Nanobody replacements against a Gallaecimonas surface antigen domain

The target is a surface antigen domain-containing protein from Gallaecimonas, and the sequence used may be just one domain of it. Its site consists mainly of beta strands and an adjoining loop. The binder is a nanobody of 118 residues. All structures and changes in binding here come from computation, not measurement.

Target sequence: MQPKTMTPQNQAICAQSLALTKALQRLASQGVQILAAETGNTRPVITVLRPGKKLACEAVSVSCRANGRLTNKKVARYGGCLVQWQEERA

Starting nanobody: QVQLVQSGGGLVQAGGSLRLSCAASVRLSSLLFMGWYRQAPGKQRELVADININGGTGYADSGKGRFTISRDNAKNTVYLQMNRLKPEDTAVYYCHAVTLEDLGNAAWGQGTQVTVSS

In silico complex, binder last:
């Protein structure tokens, strides 16, 4: 069935929306405060205030110097998405 | 801009093996994730495998147990070893990389055709 014509970008965003919805619902049910969610050109990115312990254990730290500035962010895979949050600066 | 140059691919008989390579224009330590998506005719692009900055790997169910992702930091290159290939693995394989600065805007390789004949 070919119900309508879609661009490749629109198809990718629509496909991400399904994974994103499921991931958001699961995070919310676990009491995680969700700050933002967006689609990208590979996987959705969900920004949360603070992860649960399980998600925190699976995270990769992004503590690197960029343009003389120290960034402190954590990123984890989650349900076909990426979940990110900020750690305290300084 | 991160540039990704793919190599490998081609035609192989079912049951055979191929290794895909993807070289990055930057150090792999500046990339949070690197790996492959694939897209068969008439299907949506799907994640195949990726490897994170710490070496942690992830695999889609379709290739689990048959595909292995690895990296060589000295060569800024990630490899996908595909074993026991099936006709349903036929697709264009796209390398991707996610940077530290912009999670939502991955870099993509040019794509390489993998064709598995029965």
């Amino acid at each position: 069935m070919q119900p309508k014509t879609m661009t490749p970008q629109n198809q990718a965003i629509c496909a991400q929306s399904l994974a994103l919805t499921k991931a958001l619902q699961r995070l919310a049910s676990q009491g995680v405060q969700i700050l933002a969610a967006e689609t990208g050109n590979t996987r959705p990115v969900i920004t949360v205030l603070r992860p649960g312990k399980k998600l925190a254990c699976e995270a990769v730290s992004v503590s690197c110097r960029a343009n003389g500035r120290l960034t402190n962010k954590k990123v984890a895979r989650y349900g076909g998405c990426l979940v990110q949050w900020q750690e305290e600066r300084a | 801009q991160v540039q990704l140059v793919q190599s490998g691919g081609g035609l192989v008989q079912a049951g055979g093996s191929l290794r895909l390579s993807c070289a990055a224009s930057v150090r792999l330590s500046s990339l949070l994730f690197m790996g492959w998506y694939r897209q068969a005719p008439g299907k949506q692009r799907e994640l195949v495998a990726d490897i994170n900055i710490n070496g942690g790997t992830g695999y889609a169910d379709s290739g689990k147990g048959r595909f292995t992702i690895s990296r060589d930091n000295a060569k800024n290159t990630v490899y996908l070893q595909m074993n026991r290939l099936k006709p349903e693995d036929t697709a264009v394989y796209y390398c991707h990389a996610v940077t530290l600065e912009d999670l939502g805007n991955a870099a993509w390789g040019q794509g390489t055709q993998v064709t598995v004949s029965s």

Residues are numbered sequentially along each chain, not by an antibody scheme. Each mutant is built on the best design so far and compared with it. Replacements are always in the binder.

Problem: The binder's Leu32 in CDR1 rests on target Val62 and Val75, Asp50 in CDR2 forms salt bridges with Arg43 and Arg77, and Gly104 in CDR3 hydrogen-bonds to Asn41, backbone to backbone. What do L32V, D50Y and G104P do together?

Solution: The mutant is inferior by the score and is dropped. It has no reliable modelled pose. Tyrosine lacks the charge for salt bridges and proline lacks a backbone NH, so either could be responsible, as could the shorter valine.

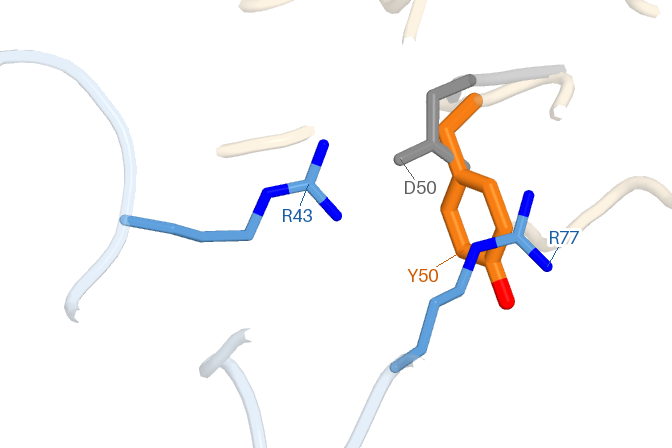
D50Y, laid onto the earlier design's pose, is shown near target Arg43 and Arg77, with the old side chain gray, the new one orange and target residues blue. Throughout, dashed lines are the polar contacts of just the one model drawn; the text follows the consensus of the predictions, so the two can differ.

Problem: The binder's Gly104 holds target Asn41 through its backbone alone. How does G104A fare?

Solution: It is predicted to be advantageous and is carried forward. Ala104 keeps that bond, adds a backbone bond with target Thr42 and packs against Glu38, while framework Trp108 gains a hydrogen bond to target Asn41. The methyl group probably fills a small space and steadies the loop.

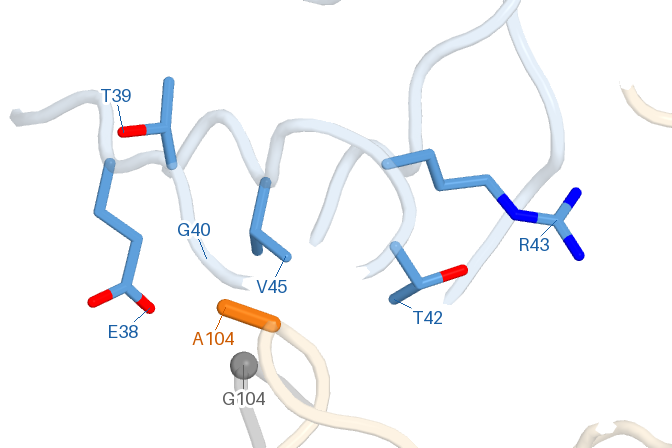
G104A is shown with target Glu38, Thr42 and Val45.

Problem: In CDR2, Asn52 lies against target Val60, while Thr57 and Gly58 only graze Arg77. What follows from N52Q, T57I and G58A?

Solution: They are predicted to be tolerated, with no real gain, and are not kept. Gln52 packs on target Arg77 instead, Ile57 and Ala58 remain marginal, and the binder's Gly56 loses its backbone bond to Arg77. Small gains and losses may cancel.

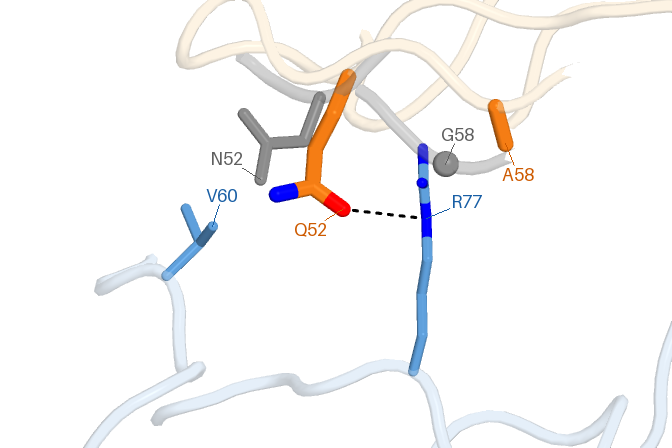
N52Q and G58A are shown with target Val60 and Arg77.

Problem: The binder's Leu32 now touches target Val60 and Val75. In CDR3, Leu103 sits on Val45, Val75 and Gln84, and Asn105 packs against Asn41 and bonds to its backbone. What is the effect of L32Y, L103T and N105Y?

Solution: The set is predicted to be severely damaging and is discarded. No dependable pose emerges. Threonine may cover the target's valines poorly, and either tyrosine may be too bulky.

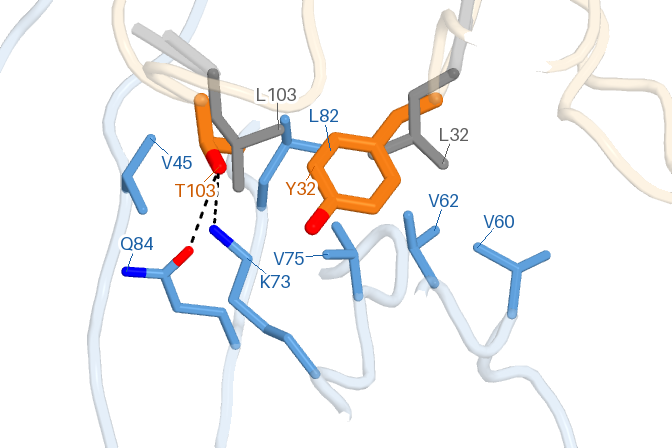
L103T and L32Y are shown with target Val45, Val60, Val75 and Gln84.

Problem: Consider L32W, D50L and G58I, where Leu32 meets target Val60 and Val75, Asp50 pairs with Arg43 and Arg77, and Gly58 skims Arg77. How does this mutant compare?

Solution: It is far inferior by the score and is set aside, with no credible pose to inspect. Leucine would leave the target's arginines without their acidic partner, and tryptophan may crowd the valines, but neither effect is isolated.

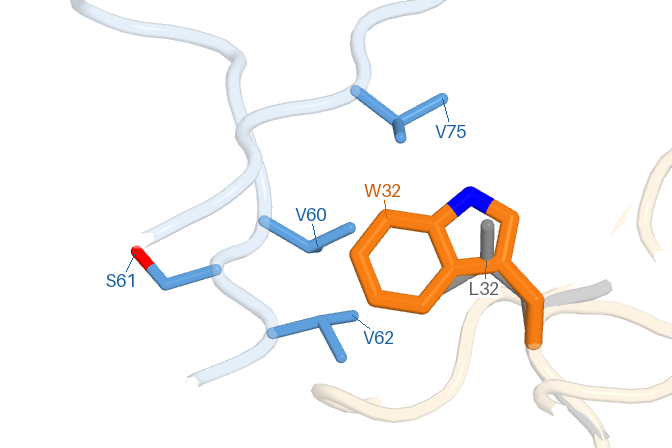
L32W, laid onto the earlier design's pose, is shown with target Val60, Val62 and Val75.

Problem: Phe33 in CDR1 packs against target Arg77 and Leu82, while Ile51 and Gly58 in CDR2 hardly reach Arg77. What comes of F33A, I51L and G58P?

Solution: The combination is predicted to be highly damaging and is not retained. The complex cannot be modelled with confidence. Alanine plausibly leaves a gap over target Leu82, and proline could distort the strand leaving CDR2.

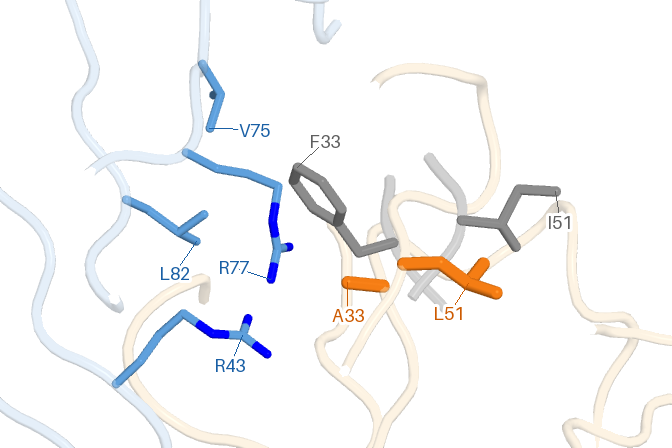
F33A and I51L are shown with target Arg77 and Leu82.

Problem: L32F alters the contact with target Val60 and Val75, T57E a faint one with Arg77, and L103I the one with Val45, Val75 and Gln84. What is the result?

Solution: By the score this mutant is much inferior, so it is dropped. Its placement is uncertain. Every aromatic tried at binder position 32 has come with a lost pose, which suggests limited room, although other replacements always accompany it.

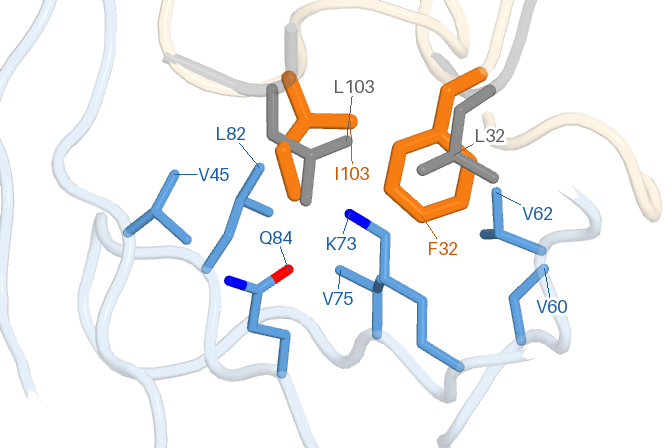
L103I and L32F are shown with target Val45, Val60, Val75 and Gln84.

Problem: Gly56 in CDR2 makes a backbone hydrogen bond to target Arg77. What does G56N do alone?

Solution: It is predicted to be tolerated, leaving things about level, and the glycine stays for now. Asn56 makes the same bond, and its side chain appears to add nothing.

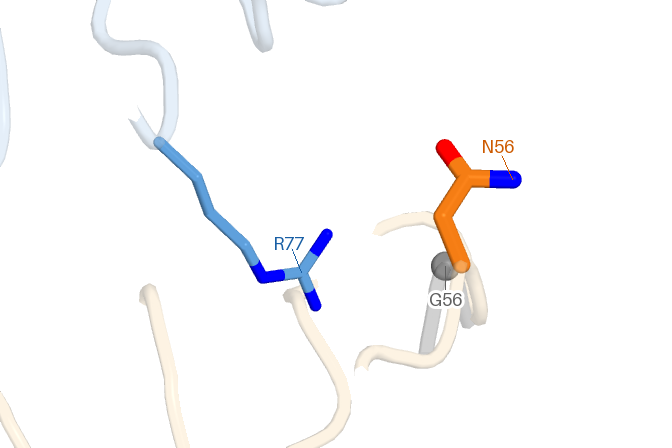
G56N is shown beside target Arg77.

Problem: In CDR3, His96 now only brushes target Thr42 and Arg43, Leu103 covers Val45, Val75 and Gln84, and Asn105 bonds to the backbone of Asn41. How do H96Y, L103I and N105S fare?

Solution: The mutant is inferior by the score and is not adopted. Tyr96 hydrogen-bonds to target Arg43 and Ser105 to Asn41, but Ile103 reaches only Val75. The binder's Ala104 loses target Glu38, and Ala106 loses Asn41 and Thr42. Branching near the backbone at position 103 may shorten its reach and unsettle the neighbouring residues.

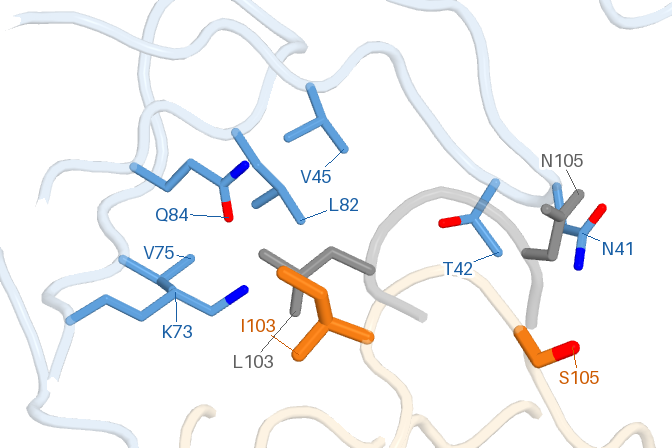
L103I and N105S are shown with target Asn41, Val45, Val75 and Gln84.

Problem: The binder's Phe33 lies on target Arg77 and Leu82, Gly58 grazes Arg77, and Leu100 in CDR3 rests on Val62. What happens with F33L, G58D and L100P?

Solution: This mutant is superior by the score, and all three replacements are kept. Leu33 preserves both contacts, Asp58 packs against target Arg77, and Pro100 stays on Val62 while adding a backbone bond to Lys73. The binder's Glu101 reaches target Cys64, and Asn52 shifts from Val60 to Arg77. Proline may stiffen CDR3 in a useful shape and aspartate may suit the positive surface, but the credit cannot be divided.

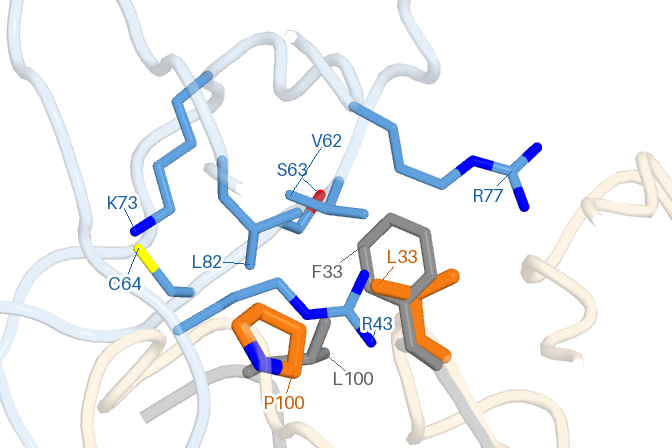
F33L and L100P are shown with target Val62, Lys73, Arg77 and Leu82.

Problem: The binder's Leu32 now contacts target Val75, Asn54 in CDR2 lies on Val60, and Ala104 packs against Glu38 and bonds to the Asn41 backbone. What do L32I, N54S and A104S bring?

Solution: They are predicted to be damaging and are left behind. Ile32 adds target Val62 and Ser104 hydrogen-bonds to Glu38, but Ser54 nearly loses Val60, and the binder's Asn105 no longer bonds to the Asn41 backbone. These losses seem to outweigh the gains.

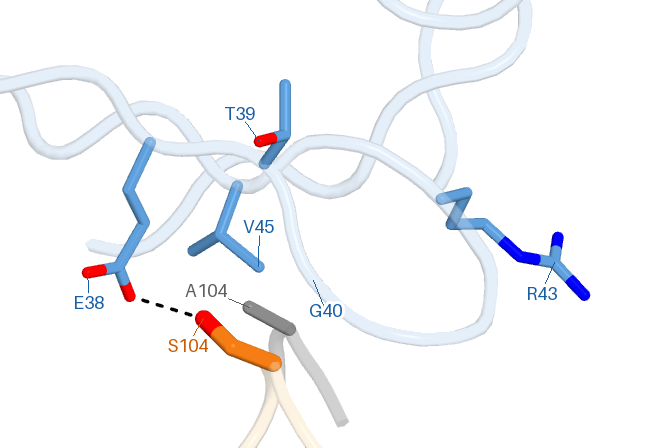
A104S is shown with target Glu38, Thr39 and Gly40.

Problem: The binder's Asp58 leans on target Arg77, Ala104 meets Glu38 and Asn41, and Ala106 packs on Thr42 with a backbone bond to Asn41. How does a mutant with D58E, A104T and A106T compare?

Solution: It is far inferior by the score and is discarded. Glu58 gains a salt bridge to target Arg43, Thr104 adds Gly40 and Val45, Thr106 keeps the old contacts, and framework Gln44 touches target Gln11. However, the binder's His96 loses a hydrogen bond to target Arg43, and Asn105 and Trp108 lose theirs to Asn41. The threonines may nudge the target loop out of register, though the contacts do not fully explain so large a drop.

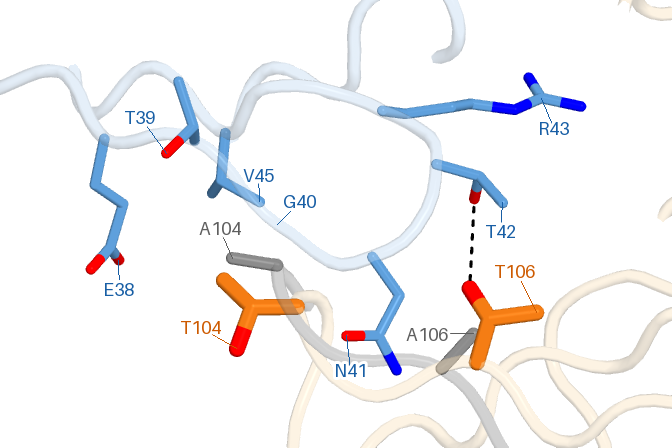
A104T and A106T are shown with target Glu38, Gly40, Asn41, Thr42 and Val45.

Problem: The binder's Asn52 and Asp58 both press on target Arg77, and Ala104 engages Glu38 and the Asn41 backbone. What is the outcome of N52Y, D58N and A104P?

Solution: The trio is predicted to be damaging and is not kept. Tyr52 bonds to target Arg43, but Asn58 scarcely meets Arg77. Pro104 packs more widely yet forfeits the backbone bond, as expected without an NH. The binder's Leu33 loses target Arg77 and Leu82, and Asp50 loses its bridge to Arg77, which a new bond from Glu101 to the Arg65 backbone apparently cannot offset.

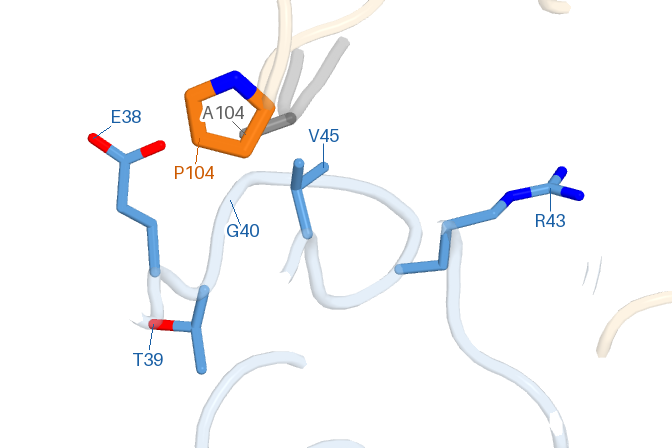
A104P is shown with target Glu38, Thr39, Gly40 and Val45.

Problem: The binder's Gly56 still bonds to target Arg77 through its backbone. What does G56L do by itself?

Solution: It is inferior by the score, so glycine remains. The bond survives, and the only loss is distant, between the binder's Glu101 and target Cys64. The contacts explain little here. Perhaps this turn needs a backbone shape that glycine and asparagine adopt more easily than leucine.

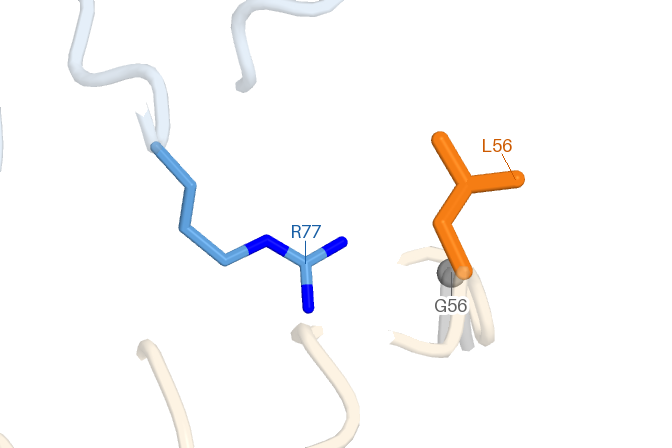
G56L is shown beside target Arg77.

Problem: The binder's Leu32 rests on target Val75, Asn52 on Arg77, and Ile53 in CDR2 on Val60. How do L32S, N52Y and I53R turn out?

Solution: They are predicted to be strongly damaging and are dropped. Ser32 leaves target Val75 and only skims Val62, Tyr52 lies on Val60, and Arg53 moves to Val62. Glu101 bonds to the target's Arg65 backbone, but the binder's Leu33, Asp50 and Gly56 all lose their hold on Arg77. Polar replacements probably suit the valines poorly. Both Tyr52 mutants lose the Asp50 bridge to Arg77, hinting that tyrosine disturbs it.

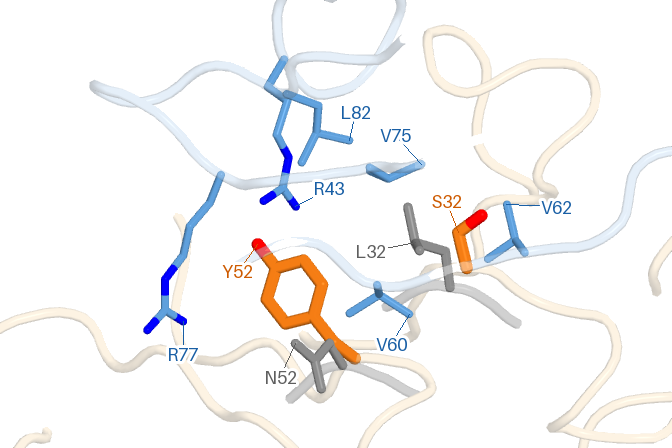
N52Y and L32S are shown with target Val60, Val62, Val75 and Arg77.

Problem: The binder's Asn52 packs on target Arg77, Gly56 bonds to it, and Leu103 spans Val45, Val75 and Gln84. What results from N52F, G56N and L103M?

Solution: The mutant is superior by the score, and its replacements are carried forward. Phe52 covers target Val60, Ala76, Arg77 and Leu82, Asn56 keeps the backbone bond, and Met103 adds Leu82 to leucine's contacts. Pro100 gains target Cys64 and Glu101 gains Arg65, although Leu33 loses Arg77. Since G56N was neutral alone in an earlier design, broader hydrophobic packing by the ring, the flexible methionine or both is the likelier cause.

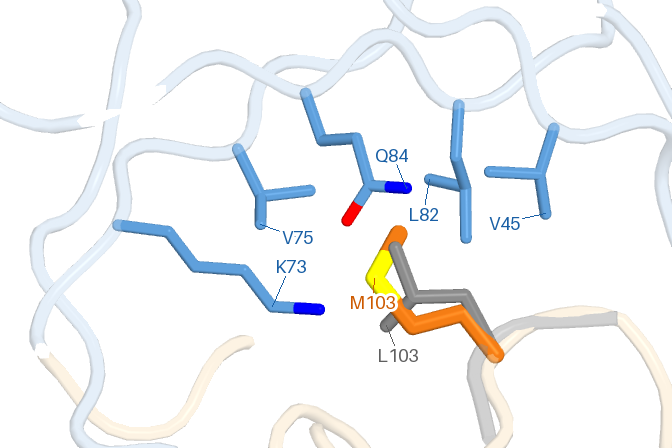
L103M is shown with target Val45, Val75, Leu82 and Gln84.

That mutant is the best design overall. It combines F33L, N52F, G56N, G58D, L100P, L103M and G104A, is far superior to the starting nanobody by the score, and has a confidently predicted interface.

Final nanobody: QVQLVQSGGGLVQAGGSLRLSCAASVRLSSLLLMGWYRQAPGKQRELVADIFINGNTDYADSGKGRFTISRDNAKNTVYLQMNRLKPEDTAVYYCHAVTPEDMANAAWGQGTQVTVSS

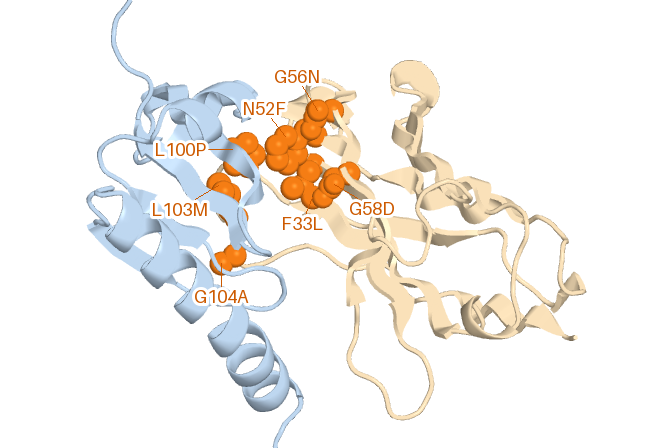
The whole final complex is shown with the target pale blue, the binder pale orange and the side chains that differ from the start as orange spheres.

For the target's hydrophobic patch of Val45, Val60, Val62, Val75 and Leu82, the predictions favor nonpolar binder side chains: leucine at 32 and 33, phenylalanine at 52, proline at 100 and methionine at 103. For target Arg43 and Arg77 they favor Asp50, with Asp58 nearby and glycine or asparagine at 56. Along the target loop at Asn41 and Thr42, they favor a small residue with a free backbone NH at 104, best met by alanine, supported by hydrogen bonds from Tyr37, Asn105, Ala106 and Trp108.

The predictions disfavor leucine at 56 and, less certainly because these came in combinations, aromatics or serine at 32, alanine at 33, loss of the charge at 50, tyrosine at 52, beta-branched residues at 103 and anything larger than alanine at 104. New contacts appear to help most when they leave the existing salt bridges and loop hydrogen bonds intact.